Interviewer: The target is glycine--tRNA ligase from Actinomycetes.

Target sequence: MALVYGERLAEFSRERLDGRPVPDDLRALLIAQWEGRDDFARLLGLEFFEPGELHPFLDTGYLSAEELADPEMRAVNAGAARMAAYVKLVAKGGKGWVGYWLHPDEPTAPAWRLIELDTEFTLWHASGSTLAEGAAAEQAGYQDEPDERLAYAQLAAELAALGLPLSTADFDALDDSDYAVDPEKLMETLIEEERARLGLG

Starting binder: KKEKREREERETKEVKEVVKENFDELNEATSKYRRSGMAAYYFFKRAVEKLVGEDIDGVVIRASFRFFLSLL

Computed backbone of the complex, before any changes:
């Protein structure tokens, strides 16, 4: 298992995590996806990026040449490009993307800060201490079971049976990320800096 | 904790009224950029803060943006 995927994990780490060690839960989920398993993907709603896929903050291919030339769009895109250094996205999930908030002022122990974003940027945080916990917490709201506490506990039990126990099966024990640096505010600041660089008012 | 949530709910109601009252201006401020969710959000926030005359908490702004999108 680990030896067969060692080079692929190293590539993923270089491309998505700046060469950082792949957390244990993320490693298990990546290997499952690469083996063509859908059991974790079904439970967690995650699809990990393939080699060479652009970071969503860097992907401007959907914009026209006219939009790309607009100084206001250039400032936004430049600010977003700078944010990509800190918002380390690893998967499509929920209504957007999930990953890690790895700003230098954020603690990395006992775990990296998680972040979830939707495509309309109305969500800028996640719950839990691991990627799998955050994904399970999000998925608890999409289960047939209307009680999110029970739904989360059932997901935790299924994940544990598949070999990926969460640190807690108690939905109420999940903490939201308490960021030292607010990611939304930082992105705004970076966009304002790029606007200033372009001479915009 | 309870006081913070109550304040956020009150401020959200107030900002949603600003969005309703100024929909045409907010629609114009964002329409050119709506193909980029990030740009649309940024320009919405900037326009609303200009109308209100002060910075608005992220929780309040995001809720107001969701409301704005529901009006389109």
């Amino acid at each position: 298992m680990a030896l067969v995927y060692g080079e692929r994990l190293a590539e993923f780490s270089r491309e998505r995590l700046d060469g950082r060690p792949v957390p244990d839960d993320l490693r298990a989920l990546l290997i499952a996806q690469w083996e063509g398993r859908d059991d974790f993907a079904r439970l967690l709603g995650l699809e990990f990026f393939e080699p060479g896929e652009l970071h969503p903050f860097l992907d401007t291919g959907y914009l026209s040449a006219e939009e790309l030339a607009d100084p206001e769009m250039r400032a936004v895109n430049a600010g977003a490009a700078r944010m990509a250094a800190y918002v380390k996205l690893v998967a499509k999930g929920g209504k957007g993307w999930v990953g890690y908030w790895l700003h230098p002022d954020e603690p990395t122990a006992p775990a990296w800060r998680l972040i979830e974003l939707d495509t309309e940027f109305t969500l800028w945080h996640a719950s839990g201490s691991t990627l799998a916990e955050g994904a399970a917490a999000e998925q608890a709201g999409y289960q047939d079971e209307p009680d999110e506490r029970l739904a989360y506990a059932q997901l935790a039990a299924e994940l544990a049976a598949l070999g990926l126990p969460l640190s807690t099966a108690d939905f109420d024990a999940l903490d939201d990320s308490d960021y030292a640096v607010d990611p939304e505010k930082l992105m705004e600041t970076l966009i304002e800096e790029e606007r200033a660089r372009l001479g915009l008012g | 904790k309870k006081e913070k949530r109550e304040r956020e709910e009150r401020e959200t109601k107030e900002v949603k009224e600003v969005v309703k009252e100024n929909f045409d201006e907010l629609n114009e401020a964002t329409s050119k950029y709506r193909r980029s969710g990030m740009a649309a959000y940024y320009f919405f926030k900037r326009a609303v803060e200009k109308l209100v005359g002060e910075d608005i908490d992220g929780v309040v702004i995001r809720a107001s943006f969701r409301f704005f999108l529901s009006l389109l």

Designer: All structures and binding outcomes discussed here are computed predictions, not measurements.

Interviewer: Binder R35 touches target Y62 and salt-bridges E67, while binder M38 nestles among target F57, V76, A80, F121 and M187. Is R35->S with M38->P deleterious to binding?

Designer: Yes, strongly so in the prediction. S35 still reaches both partners but loses the salt bridge, and P38 keeps only target F121 and M187. Proline probably underfills this hydrophobic pocket, though either substitution could contribute.

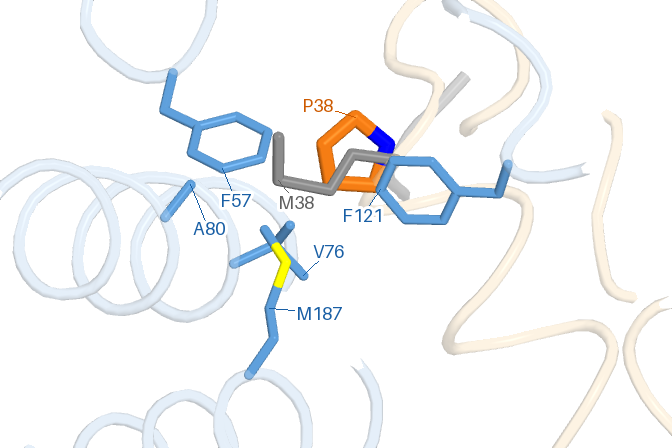
M38->P, with the old side chain gray, the new one orange, and target F57, V76, A80, F121 and M187 blue. Throughout, dashed lines are the polar contacts of just the one model drawn; the text goes by what most predictions agree on, which may be fewer bonds.

Interviewer: On binder helix 3, I61 makes no lasting contact, while R62 meets target T122, W124 and E184. What's the outcome of I61->N with R62->V?

Designer: No meaningful predicted shift. N61 stays clear and V62 touches only target T122. The arginine's salt bridge seems dispensable, or is offset by a new one between binder D55 and target K185.

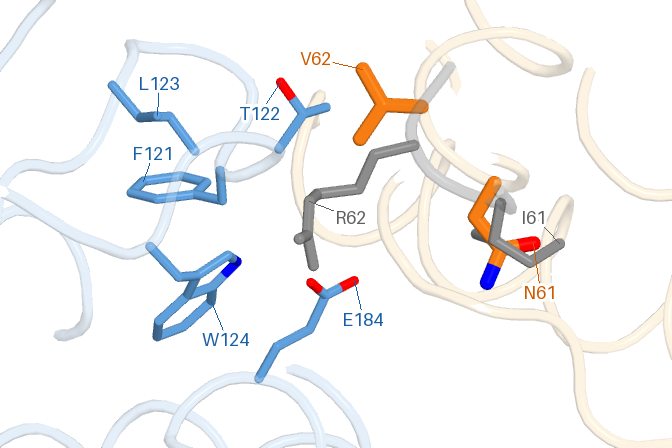
R62->V and I61->N, shown with target T122, W124 and E184.

Interviewer: Binder R66 hydrogen-bonds to the backbone of target T122. How would binding shift with R66->L plus R35->S, again removing the salt bridge to target E67?

Designer: It is predicted to weaken. L66 loses steady contact, and S35 has only a hydrogen bond to target E67. Both arginines bonded to the target's backbone, and either loss could matter.

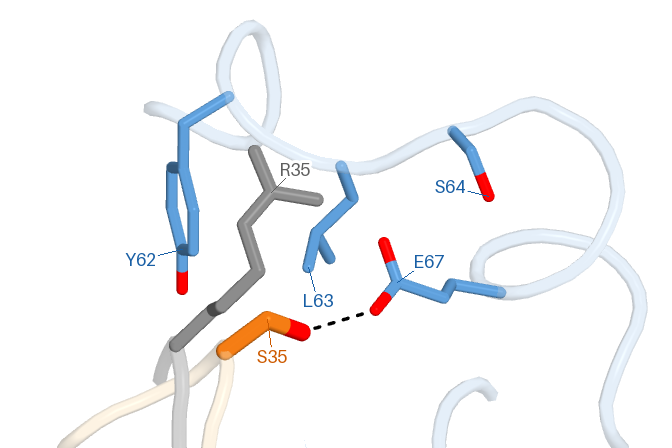
R35->S beside target Y62 and E67.

Interviewer: Binder Y33, on helix 1, lies against target E72 and M73, and binder L69 against target E120. Does Y33->K with L69->H improve binding?

Designer: No, predicted binding is far worse. K33 still touches target M73 but takes over target D70 from binder K32, while H69 only grazes target E120. The mutant seems to sacrifice packing just to swap salt bridges.

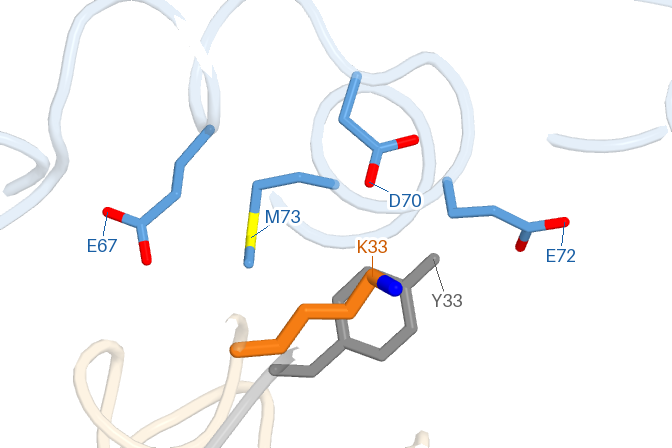
Y33->K near target D70, E72 and M73.

Interviewer: Binder A39, on helix 2, sits against target M73 and V76. Is A39->M deleterious?

Designer: Yes, in the model. Methionine adds target E72, but binder Y41, Y42 and R66 each lose a contact. The larger side chain probably disturbs a close fit.

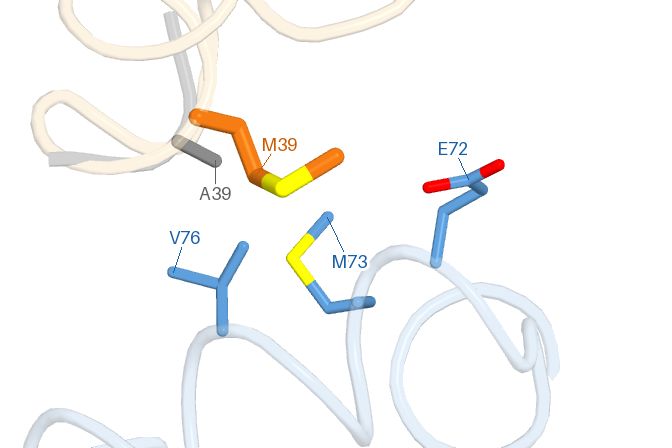
A39->M with target E72, M73 and V76.

Interviewer: Binder K32 pairs with target D70, and binder Y42 rests on target I191, E192 and R195. What's the outcome of K32->Y with Y42->I?

Designer: A large predicted reduction. The binder cannot be placed reliably, so there are no contacts to interpret. Losing the Y42 ring and its hydrogen bond to target E192 is one possible cause.

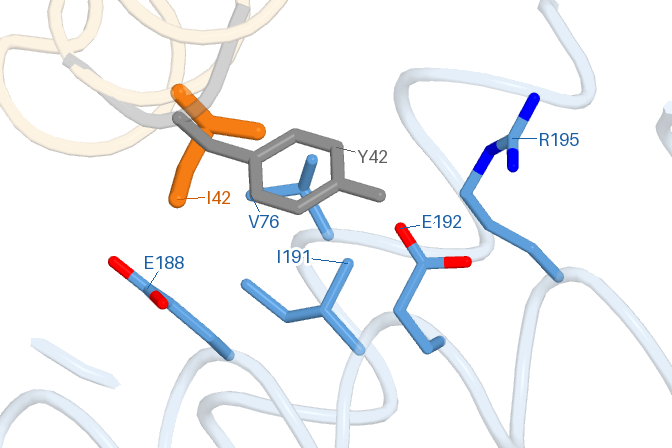
Y42->I, shown with target I191, E192 and R195.

Interviewer: Binder M38 occupies the hydrophobic pocket, while binder R46 bonds to target G201's backbone near the similarly charged R195. How would binding shift with M38->L and R46->K?

Designer: It is expected to strengthen, and this mutant replaces the start as the running best. L38 contacts target V76, F121, W124 and M187, and K46 salt-bridges target E188 and E192. Pocket fit, charge pairing or both may be responsible.

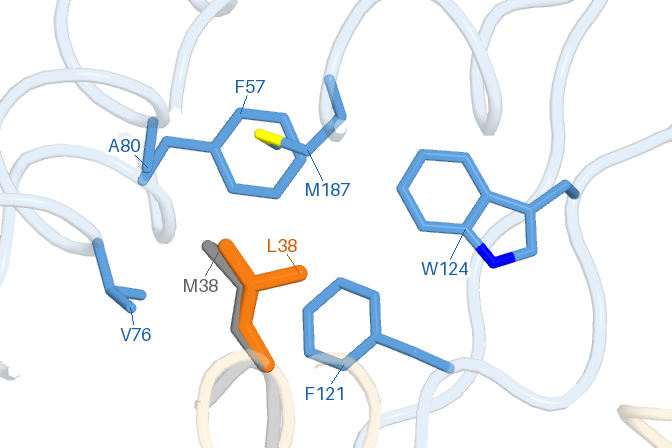
M38->L among target V76, F121, W124 and M187.

Interviewer: Binder K45 pairs with target E188, and binder Y33 still covers target E72 and M73. Does Y33->K with K45->R improve binding?

Designer: No, it makes modelled binding much worse. R45 reaches target E184 as well as E188, but K33 again displaces binder K32 from target D70. Both mutants carrying Y33->K fare badly, suggesting the ring matters, though neither isolates it.

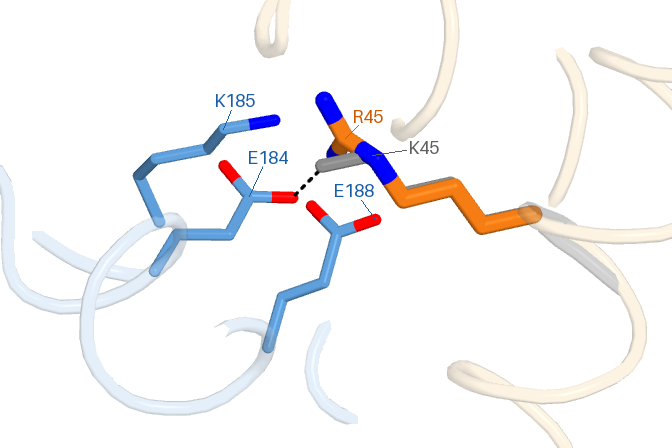
K45->R beside target E184, K185 and E188.

Interviewer: Binder F65 leans on target T122, and binder K32 holds target D70. Is K32->Y with F65->N deleterious?

Designer: No, it is predicted to be neutral. N65 still meets target T122, while Y32 merely brushes target E67 and D70. That salt bridge looks optional, which points toward Y42->I as the trouble in the earlier K32->Y mutant.

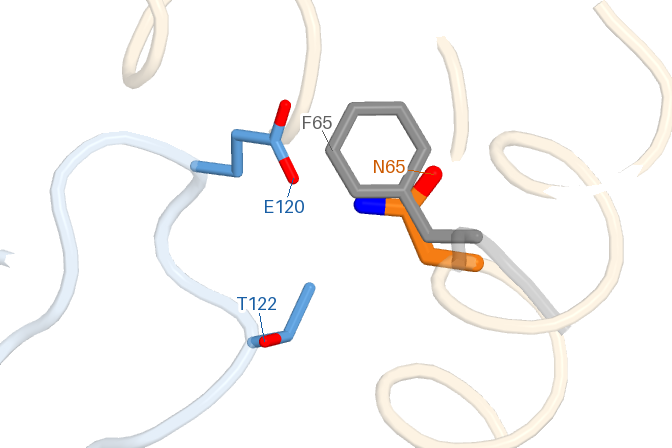
F65->N near target E120 and T122.

Interviewer: Binder Y33 lies on target E72 and M73, and binder Y42 on target I191, E192 and R195. What's the outcome of Y33->Q with Y42->Q?

Designer: A steep reduction in predicted binding, with no trustworthy bound arrangement. Glutamine can form hydrogen bonds, but presumably cannot replace the broad packing surface of one or both rings.

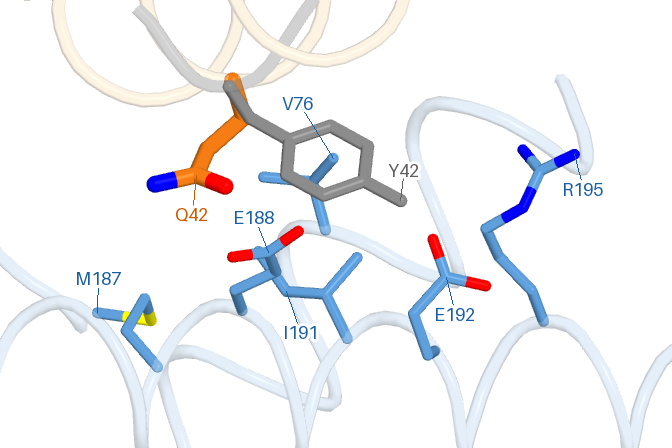
Y42->Q, shown with target I191, E192 and R195.

Interviewer: Binder K32 pairs with target D70, while binder R62 touches target T122 and pairs with E184. How would binding shift with K32->R and R62->F?

Designer: It is predicted to weaken greatly. R32 keeps its salt bridge, while F62 touches target T122 and W124 but loses E184. Since valine was tolerated there, the ring's bulk may be at fault: binder L38 loses target W124, and binder Y41 loses target F121. K32->R could also contribute.

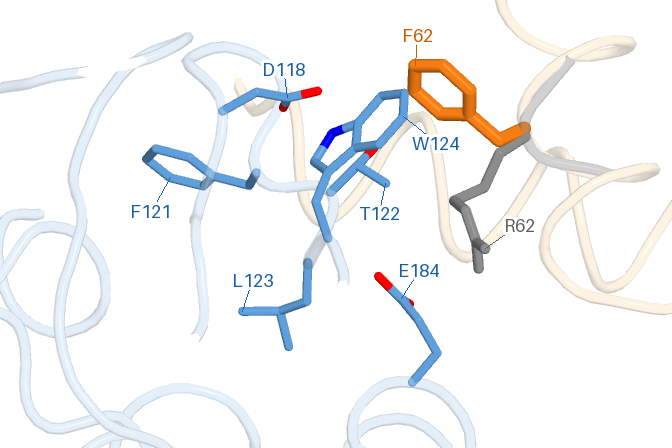
R62->F with target F121, T122, W124 and E184.

Interviewer: Binder F43 touches target E72, and binder F65 touches target T122. Does F43->I with F65->Y improve binding?

Designer: Yes, according to the prediction, and both join the running best. Each keeps its partner, while binder Y33 leaves target M73 and hydrogen-bonds to D70. That adjustment may help, but the contacts don't reveal which substitution is responsible.

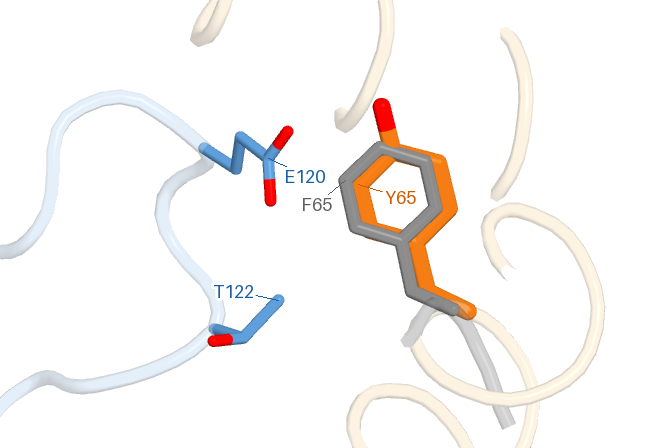
F65->Y beside target E120 and T122.

Interviewer: Binder Y42 now rests on target I191 and R195. Is Y42->W deleterious?

Designer: No, computed binding is about the same, so tyrosine stays. Tryptophan additionally reaches target V76, E188 and E192. Another aromatic seems acceptable here, but more contacts need not mean a better design.

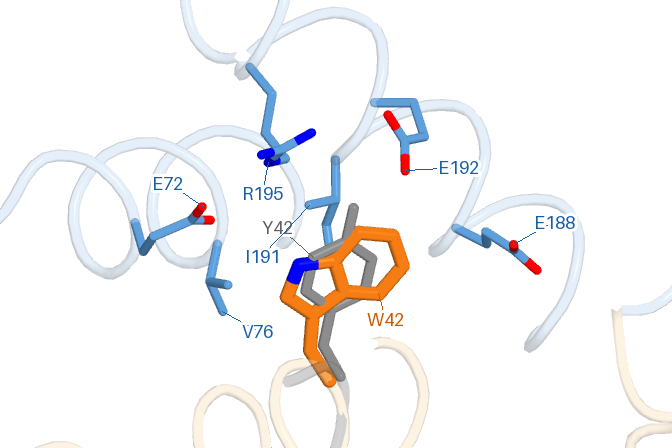
Y42->W among target V76, E188, I191, E192 and R195.

Interviewer: Binder K46 salt-bridges target E188 and E192. What's the outcome of reverting it with K46->R?

Designer: A predicted improvement, giving a new running best. Arginine links target E72 and E192, on separate helices, which may outweigh its closeness to target R195. Binder Y42 also shifts onto target W124 and E184. This hints that M38->L drove the earlier gain, although the surrounding binder has since changed.

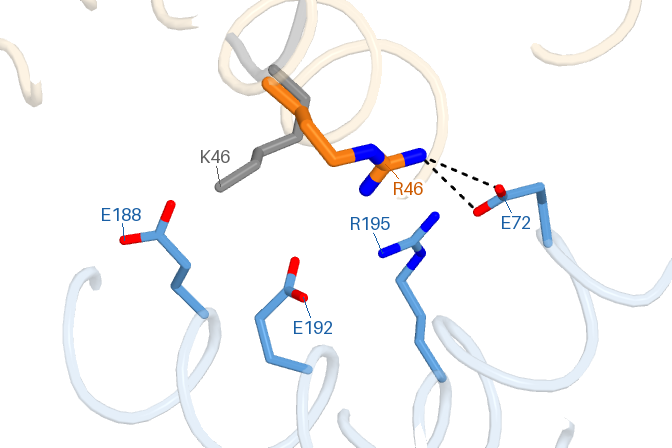
K46->R with target E72, E188, E192 and R195.

Interviewer: Binder L38 now sits among target F57, F121, W124 and M187. How would binding shift with L38->F?

Designer: It is expected to weaken sharply. Phenylalanine gains target A80 but loses W124. The pocket probably selects for shape as well as hydrophobicity, and a rigid ring fits poorly.

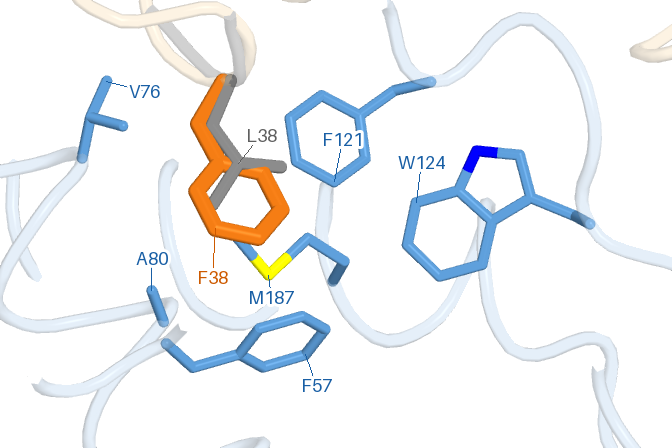
L38->F among target F57, A80, F121, W124 and M187.

Interviewer: Binder K45 salt-bridges target E184 and E188, while binder E49 puts a negative charge near that same E188. Does K45->M with E49->D improve binding?

Designer: No, predicted binding is worse. M45 touches target E188 but forms neither salt bridge, and D49 leaves the like charges close. Removing a positive charge from this acidic patch is the likely cost.

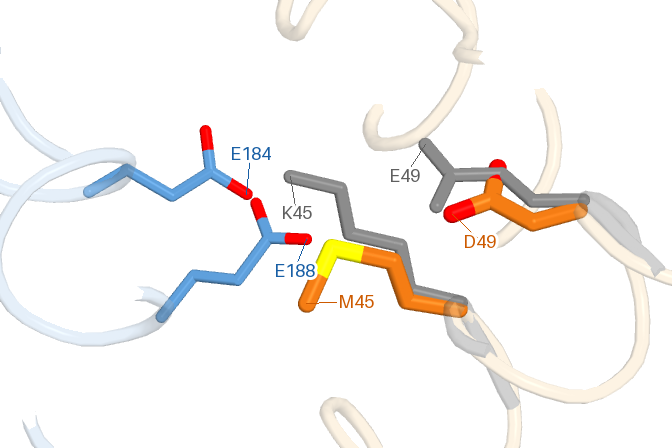
K45->M and E49->D near target E184 and E188.

Interviewer: Which design is best overall?

Designer: The one carrying M38->L, F43->I and F65->Y, with R46 restored. Its predicted binding is far better than the start's, and its interface is modelled with confidence.

Final binder: KKEKREREERETKEVKEVVKENFDELNEATSKYRRSGLAAYYIFKRAVEKLVGEDIDGVVIRASYRFFLSLL

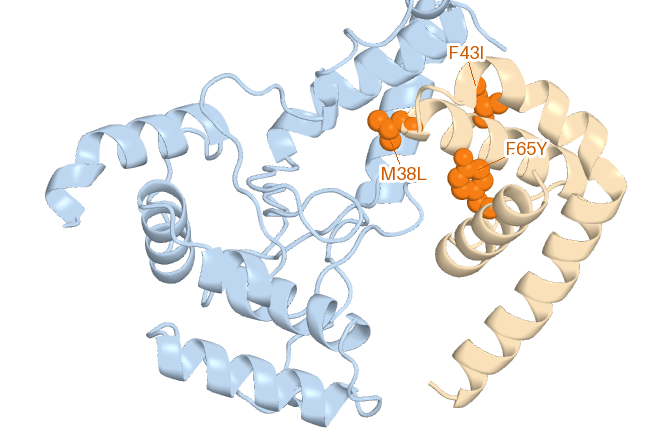
The final complex, with the target pale blue, the binder pale orange and side chains that differ from the start as orange spheres.

Interviewer: What does this target want from a binder?

Designer: The predictions favor a closely fitting helix 2: leucine at binder position 38 for the target pocket around F121, W124 and M187, a small residue at 39 against target M73 and V76, and tyrosine or tryptophan at 42 beside target I191. Around that core, they favor positive side chains, with binder K45 facing target E184 and E188, and binder R46 facing target E72 and E192. Paired substitutions also support keeping binder Y33 and R35 and adopting I43 with Y65, while positions 32 and 65 appear tolerant.

They disfavor phenylalanine at 38 and methionine at 39. Less certainly, because other substitutions came alongside, they argue against proline at 38, phenylalanine at 62, losing the charge at 45, and removing the aromatic rings at 33 and 42.